Student: The target is a NIPSNAP protein from Micromonosporaceae, possibly just one domain of it: MIAEFRTYRCAAADLDRLAARLHAAAVPVLTDLGAEVLGPWNRIRPEGGELRYVVHWRDAAHQEQGWLEFARDRRWIEARRSPIAITIDRDVWSV

The starting binder is a nanobody, numbered sequentially along its chain: QVQLVESGGGLVQPGRSLRLSCAASGYTLSDLDTAWYRQAPGKQRELVASILIDGIINYADSVKGRFTISRDNGKNTVYLQMNSLKPEDTAVYYCNVQPFNYWGQGTQVTVSS

This is the structural model for those sequences.
Amino acid sequence: MIAEFRTYRCAAADLDRLAARLHAAAVPVLTDLGAEVLGPWNRIRPEGGELRYVVHWRDAAHQEQGWLEFARDRRWIEARRSPIAITIDRDVWSV
Amino acid sequence: QVQLVESGGGLVQPGRSLRLSCAASGYTLSDLDTAWYRQAPGKQRELVASILIDGIINYADSVKGRFTISRDNGKNTVYLQMNSLKPEDTAVYYCNVQPFNYWGQGTQVTVSS
């Protein structure tokens, strides 16, 4: 079991749209690929908007193939047509 | 086992051009979103340009009209053509791919007379 923590940072004005995109598109796609998603959760900081979620994968092979299939999923491709400037940090743990 | 290697940085005079390369091994860049970021000393890392899997391209306002991102699938490489360089463009430039969030080691660009 792998827990992958992902933290997204964006302009404060973009946070609501980013959260809606992840909830409406990213979470359903990841769930269909067999991952378990916790969150997303968000907050406003002096530096801007911050959003975090956790993805549980069975193993490293599931994580790698899951992200490749996620990147190609039409729902996610359509969601990204309205760009949001983001910076992503990720941290991966064995469970 | 992914490696991203940036190259093409250097010291140049204002108004000159540089072309940065991000070469990947372990993954096919046409299957990933690729972005260039930069970080000047004491500043936050900022997005410069991105090219998405479906070919959508985005630029930071500060570089629009001067920088061009492109992808060569045959060489598994993403480029950043930087024209009309200004001292404000001085930074370490990083290549990043999503959704895996892999980063290269960076290449220094210094624009100074």

Where is the site?

Tutor: It spans helices bearing the target's Trp67, Leu68, Arg80 and Arg81, a loop around Pro83, and strands bearing Arg6, Ile88 and Arg90. All structures and outcomes here come from a prediction model, so real binding may differ.

Student: What does p.Phe100Gly do in the binder's CDR3?

Tutor: The model cannot place the starting binder reliably, so Phe100 has no clear partners. The design underperforms in silico. Its placement is still uncertain, leaving no contacts to explain why.

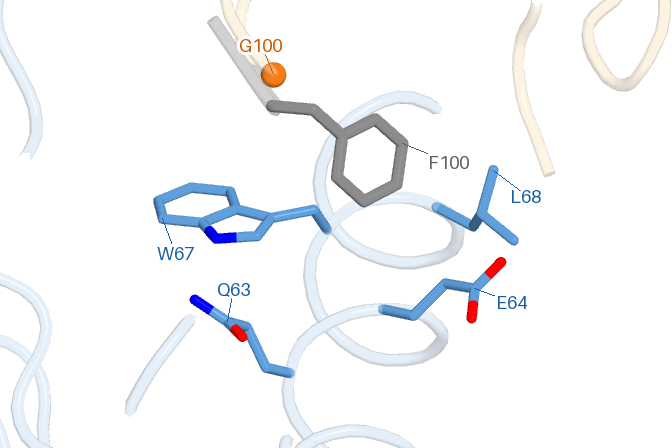
The p.Phe100Gly mutation near the target's Trp67 and Leu68, with the old side chain gray, the new orange and target residues blue. The close-ups each come from a single predicted structure, whose polar contacts are dashed; the description keeps to bonds found in a majority of the models.

Student: And p.Asn101Ser, next door?

Tutor: Asn101 also has no clear partners. This design is predicted to bind far more tightly and becomes the reference, on which further mutations build. Ser101 hydrogen-bonds to the backbone of the target's Ile88 and rests against Ile88 and Arg90. A smaller side chain probably lets CDR3 settle against this strand.

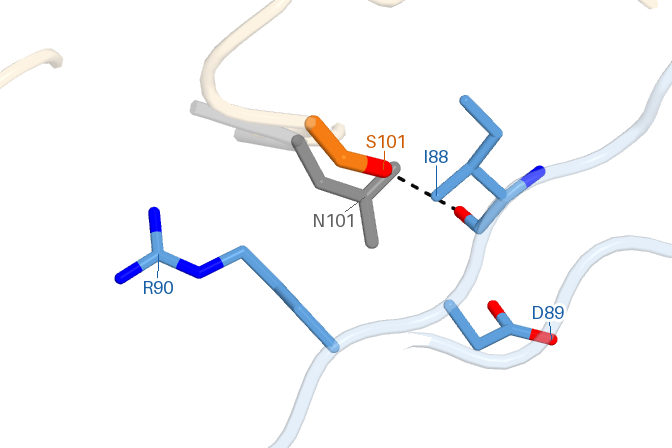
Position 101 in p.Asn101Ser, with the target's Ile88, Asp89 and Arg90.

Student: What about p.Tyr102Met?

Tutor: In CDR3, Tyr102 lies against the target's Arg90 and hydrogen-bonds to it. Predicted binding is weaker. Methionine only grazes Arg90, and the binder's framework residues Tyr37 and Trp103 lose contacts along target residues 86 to 88. The ring may steady that whole edge.

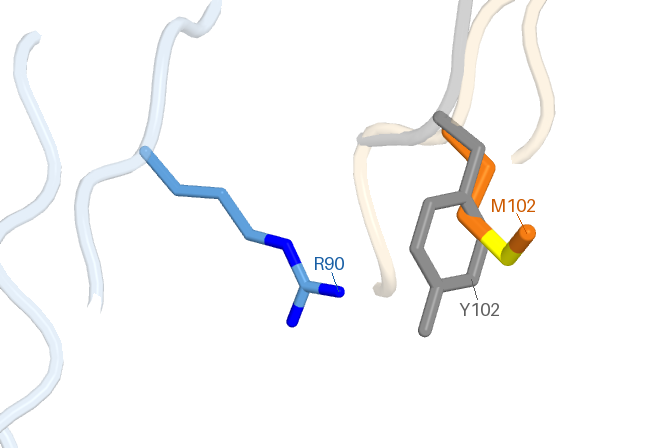
The p.Tyr102Met mutation beside the target's Arg90.

Student: Suppose we take p.Ser101Gly?

Tutor: That removes the serine bonded to the target's Ile88 backbone. The design is about level by the score, so the reference stays. Glycine loses the bond and just brushes Arg6, Ile88 and Arg90, suggesting that smallness matters more here than the hydroxyl.

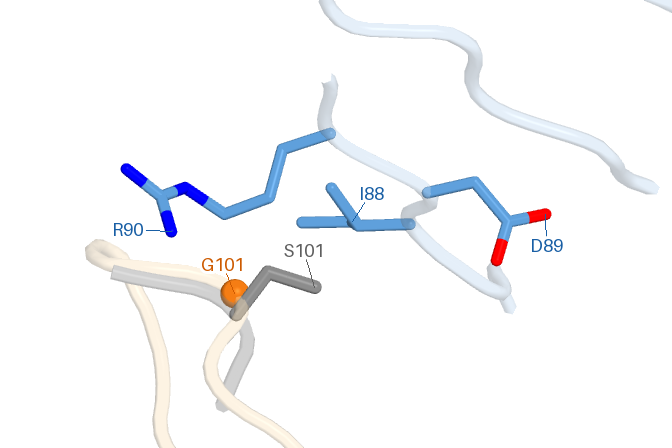
The target's Ile88 and Arg90 around p.Ser101Gly.

Student: How does p.Phe100His fare?

Tutor: Phe100 now sits against the target's Glu64, Trp67 and Leu68, with a backbone hydrogen bond to Arg90. The design is less likely to bind, by the model. Histidine keeps all but the Glu64 contact and the binder's Ser101 gains a bond to Arg90, but Tyr37 stops resting on the target's Ile86. A polar ring may suit this greasy patch less well.

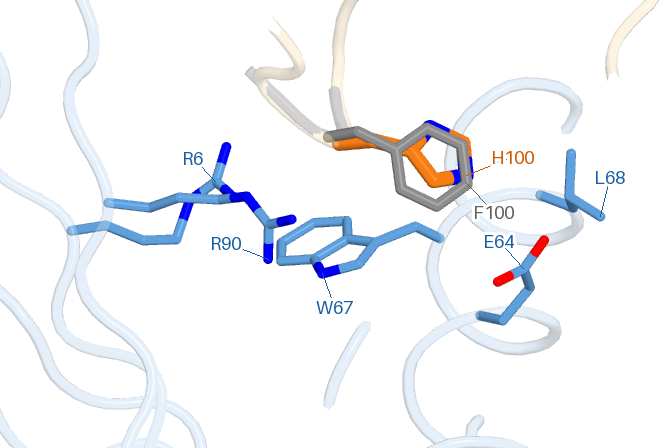
The p.Phe100His mutation among the target's Glu64, Trp67, Leu68 and Arg90.

Student: In CDR1, what happens with p.Tyr27Arg?

Tutor: Tyr27 touches the target's Glu64 and Leu68 and hydrogen-bonds to Glu64. Predicted binding is essentially unchanged, and tyrosine stays. Arginine keeps both neighbors and forms a salt bridge with Glu64, apparently an even trade.

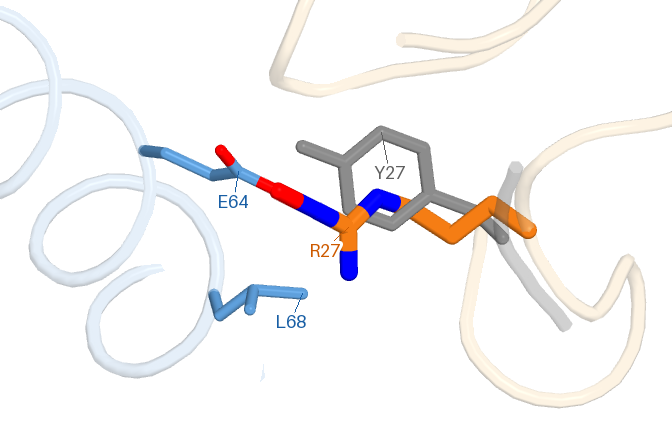
Position 27 in p.Tyr27Arg, with the target's Glu64 and Leu68.

Student: What of p.Phe100Pro?

Tutor: It replaces the ring spanning the target's Glu64, Trp67 and Leu68. The design outperforms in silico and becomes the reference. Pro100 rests on Trp67, and its backbone carbonyl accepts a hydrogen bond from Arg6. Proline may hold the loop in a useful shape, outweighing the binder's lost Tyr27 bond to Glu64 and Asn58 contact with Pro83.

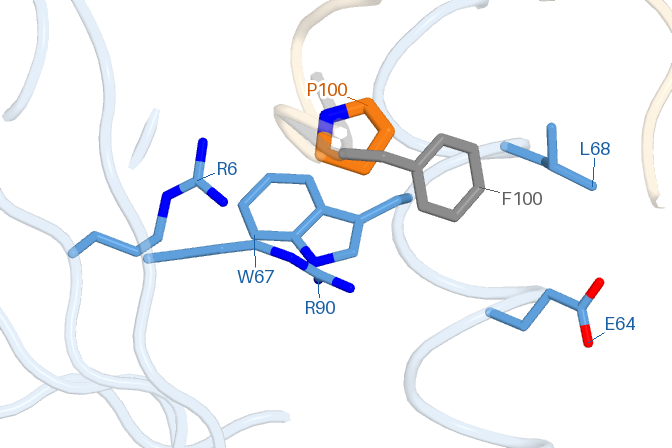
The p.Phe100Pro mutation with the target's Arg6, Trp67 and Arg90.

Student: And p.Gln98Asn?

Tutor: Gln98, in CDR3, leans on the target's Ile88. This design is inferior by the score. Asparagine, one carbon shorter, hardly reaches Ile88, and the binder's Pro99 loses its backbone bond to Arg6, although Pro100 gains contact with Arg90. Length seems to matter.

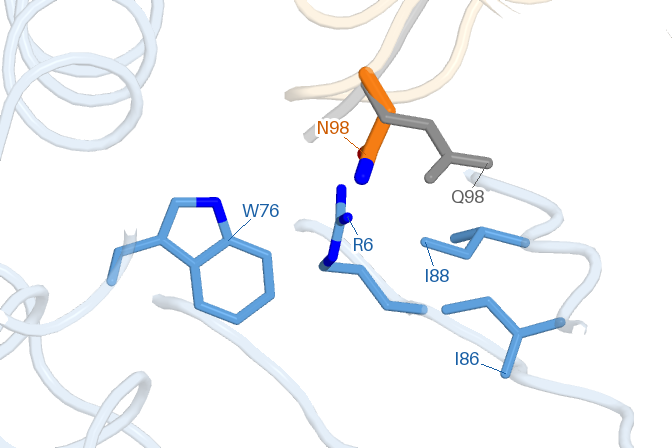
The target's Arg6, Trp76 and Ile88 around p.Gln98Asn.

Student: With arginines nearby, what does p.Pro100Glu do?

Tutor: Pro100 contacts the target's Trp67 and Arg6. The design is predicted to bind more weakly. Glutamate keeps both interactions and adds a salt bridge with Arg90, so contacts alone don't explain it. Losing proline's rigidity may cost more than the charge pair returns.

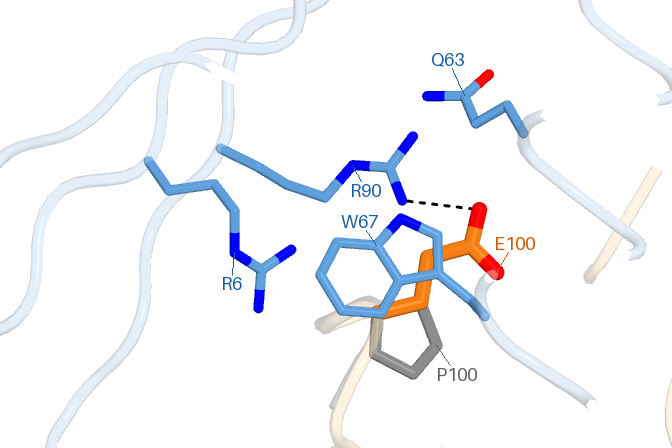
The p.Pro100Glu mutation near the target's Arg6, Trp67 and Arg90.

Student: How about p.Tyr102Phe?

Tutor: In this reference, Tyr102 simply lies against the target's Arg90. Removing its hydroxyl makes the design underperform in silico. Phenylalanine holds the same contact, so the cause is unclear.

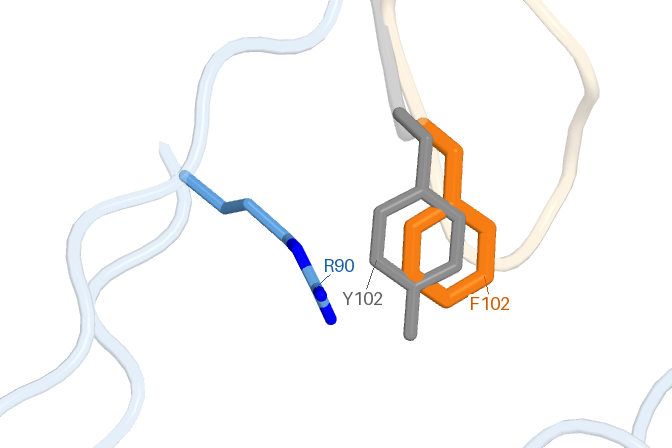
Position 102 in p.Tyr102Phe, beside the target's Arg90.

Student: What comes of p.Leu32Met?

Tutor: Leu32, in CDR1, nestles against the target's Leu68. Predicted binding is weaker. Methionine only skims Leu68, so branched leucine probably fits better than a flexible chain.

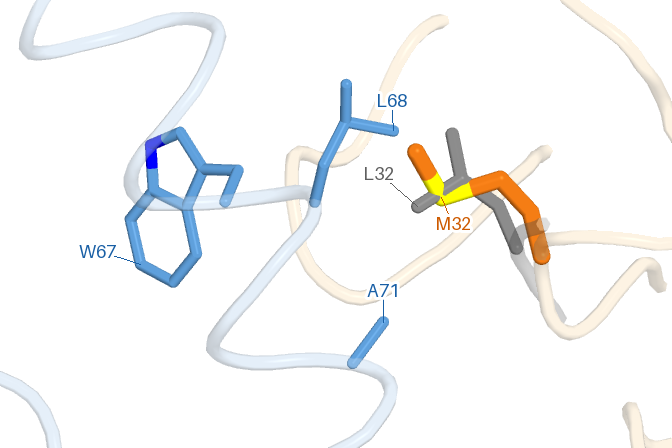
The p.Leu32Met mutation by the target's Trp67, Leu68 and Ala71.

Student: And p.Leu32Asp?

Tutor: The same leucine pairing is at stake. This design is far inferior by the score. Aspartate leaves the target's Leu68 and just grazes Ala71, while the binder's Asp54 loses its salt bridge with Arg80. A charge on this hydrophobic helix face likely unsettles the fit.

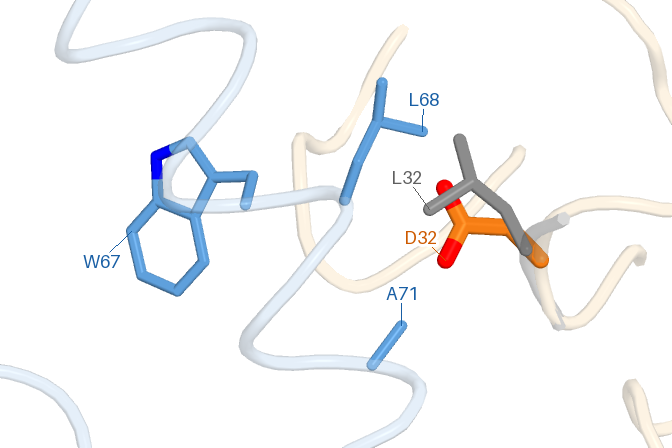
The target's Trp67, Leu68 and Ala71 around p.Leu32Asp.

Student: What does p.Asp31Arg do?

Tutor: Asp31, also in CDR1, only brushes the target's Leu68 and Ala71. By the model, the design is less likely to bind. Arginine makes little contact itself. CDR3 gains contacts with Arg90, but the binder's Leu52 and Asp54 lose Arg80, and Tyr37 loses Ile86. Added bulk or positive charge may shift the binder.

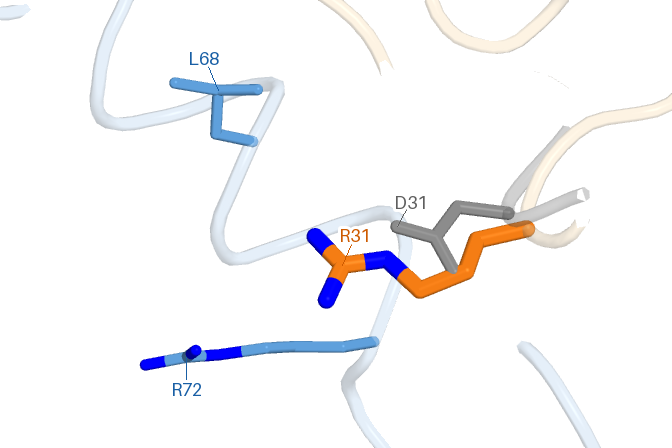
The p.Asp31Arg mutation near the target's Leu68 and Arg72, with the old binder laid onto the new pose.

Student: In CDR2, how does p.Leu52Glu fare?

Tutor: Leu52 rests against the target's Arg80. Predicted binding is much weaker. Glutamate forms no salt bridge and scarcely meets Arg80 or Pro83. Despite new contacts from the binder's Ile53 and Pro99, its Tyr37 loses Ile86 and its Gln44 loses Glu47. This position seems to need a broad nonpolar surface against the arginine.

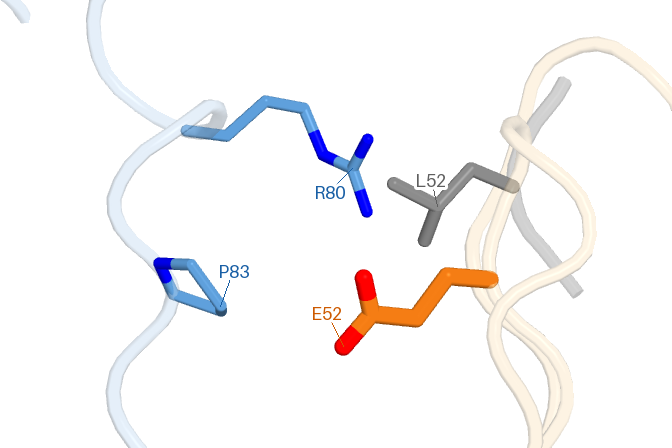
Position 52 in p.Leu52Glu, with the target's Arg80 and Pro83.

Student: And p.Pro100Trp?

Tutor: It replaces the proline that meets the target's Trp67 and Arg6. The design underperforms badly in silico. Tryptophan covers Trp67 and Leu68, but its backbone bonds to Arg90 instead of Arg6. Extra hydrophobic surface apparently cannot replace proline's compact, fixed shape.

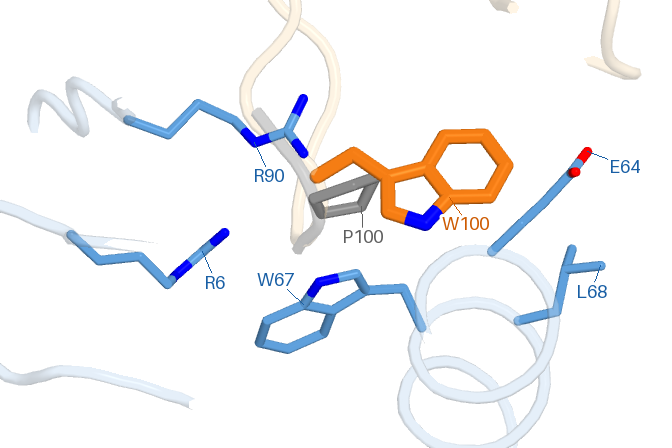
The p.Pro100Trp mutation among the target's Arg6, Trp67, Leu68 and Arg90.

Student: What about p.Asp31Tyr?

Tutor: Asp31 has only its light contacts with the target's Leu68 and Ala71. The design is predicted to bind far more weakly. Tyrosine reaches Arg72 and the binder's Ile53 and Pro100 gain contacts, but its Tyr37, Gln44 and Leu52 all lose some. As with arginine, a large residue here seems to displace the binder.

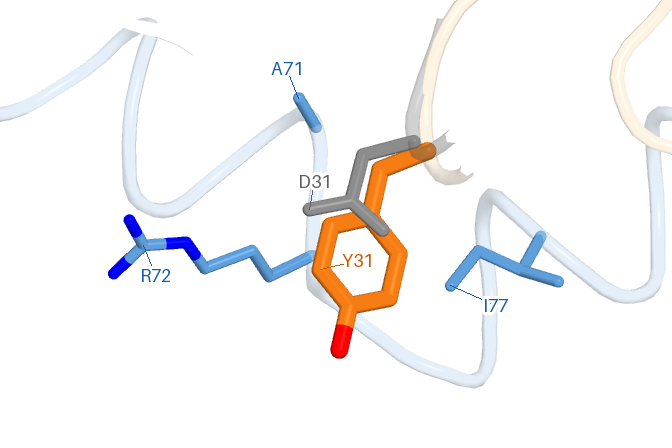
The target's Ala71, Arg72 and Ile77 around p.Asp31Tyr, with the old binder laid onto the new pose.

Student: How does p.Leu52Tyr do?

Tutor: It replaces the leucine lying against the target's Arg80. The design is superior by the score and becomes the reference. Tyrosine keeps that contact, and the binder's Asn58 regains Pro83. An aromatic face can pair well with arginine's flat, charged tip, which may explain the gain.

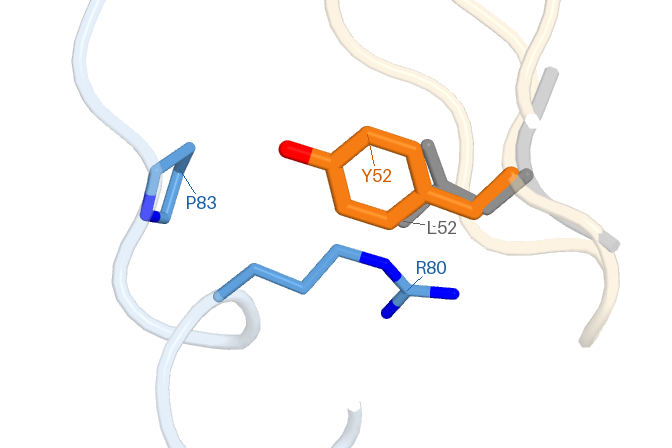
The p.Leu52Tyr mutation beside the target's Arg80 and Pro83.

Student: What does p.Gln98Asn do on this reference?

Tutor: Gln98 still leans on the target's Ile88. This time the design is far less likely to bind, by the model. Asparagine again falls short, and the binder's Pro99 loses its bond to Arg6. Pro100 and Ser101 gain contact with Arg90, but Tyr102 loses it and Leu32 leaves Leu68. Glutamine's reach probably helps position the loop.

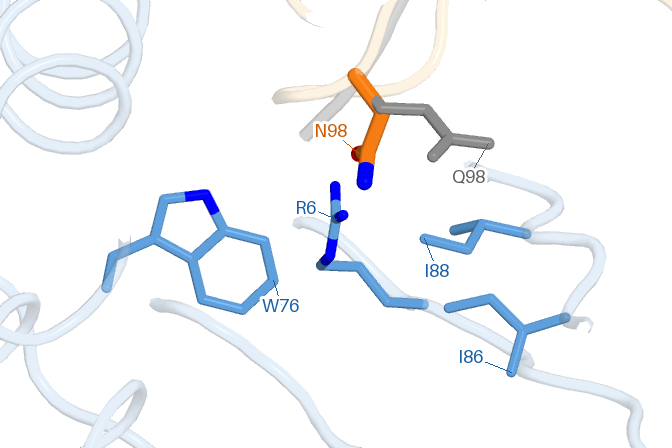
Position 98 in p.Gln98Asn, with the target's Arg6, Trp76 and Ile88.

Student: And p.Asp54Val?

Tutor: Asp54, in CDR2, forms salt bridges with the target's Arg80 and Arg81. Predicted binding is far weaker. Valine hardly meets either, and although some contacts appear elsewhere, the binder's Tyr52 loses Arg80, Leu32 loses Leu68 and Leu47 loses Ala85. The negative charge likely anchors CDR2.

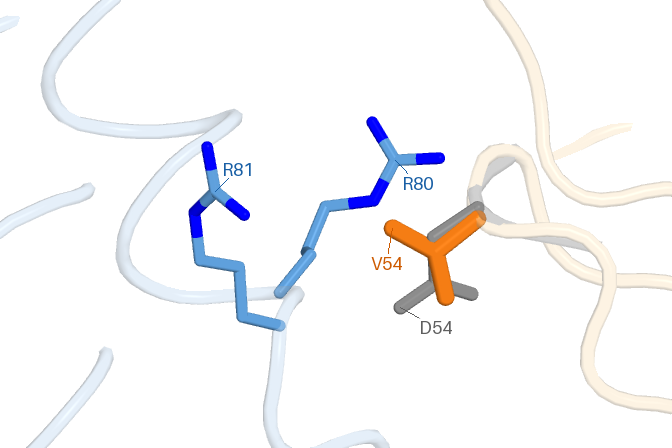
The p.Asp54Val mutation near the target's Arg80 and Arg81, with the old binder laid onto the new pose.

Student: Which design is best overall?

Tutor: It is p.Leu52Tyr + p.Phe100Pro + p.Asn101Ser, which far outperforms the start in silico, though the model is only moderately confident of its interface: QVQLVESGGGLVQPGRSLRLSCAASGYTLSDLDTAWYRQAPGKQRELVASIYIDGIINYADSVKGRFTISRDNGKNTVYLQMNSLKPEDTAVYYCNVQPPSYWGQGTQVTVSS

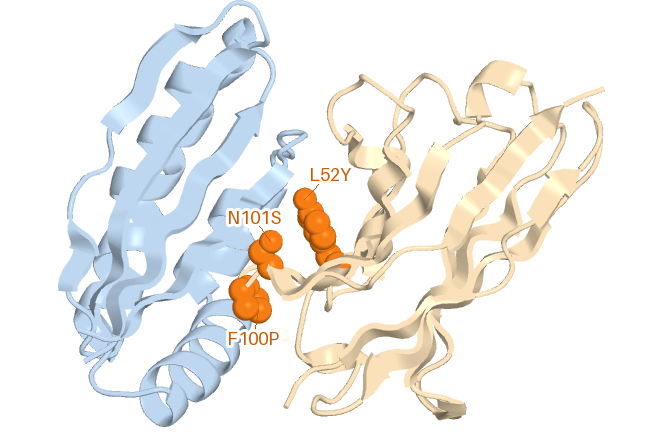
The final complex, with the target pale blue, the binder pale orange and the side chains that differ from the start as orange spheres.

Student: So what does this target want from a binder?

Tutor: In CDR3, the predictions favor glutamine at 98 against the target's Ile88, proline at 100 by Trp67 and Arg6, a small residue at 101 and tyrosine at 102 against Arg90. In CDR2, they favor tyrosine at 52 against Arg80, and aspartate at 54 bridging Arg80 and Arg81. In CDR1, they favor leucine at 32 against Leu68, while 27 accepts tyrosine or arginine.

The binder's Asp33 pairs with Arg80, its Pro99 meets Trp67 and Arg6, and its Tyr37 and Trp103 bond to the backbone of Ile86 and Ile88, though none of these four is varied.

The predictions disfavor bulk at 31, acidic residues at 32 or 52, a shorter side chain at 98, a large ring or glutamate in place of Pro100, and loss of the charge at 54.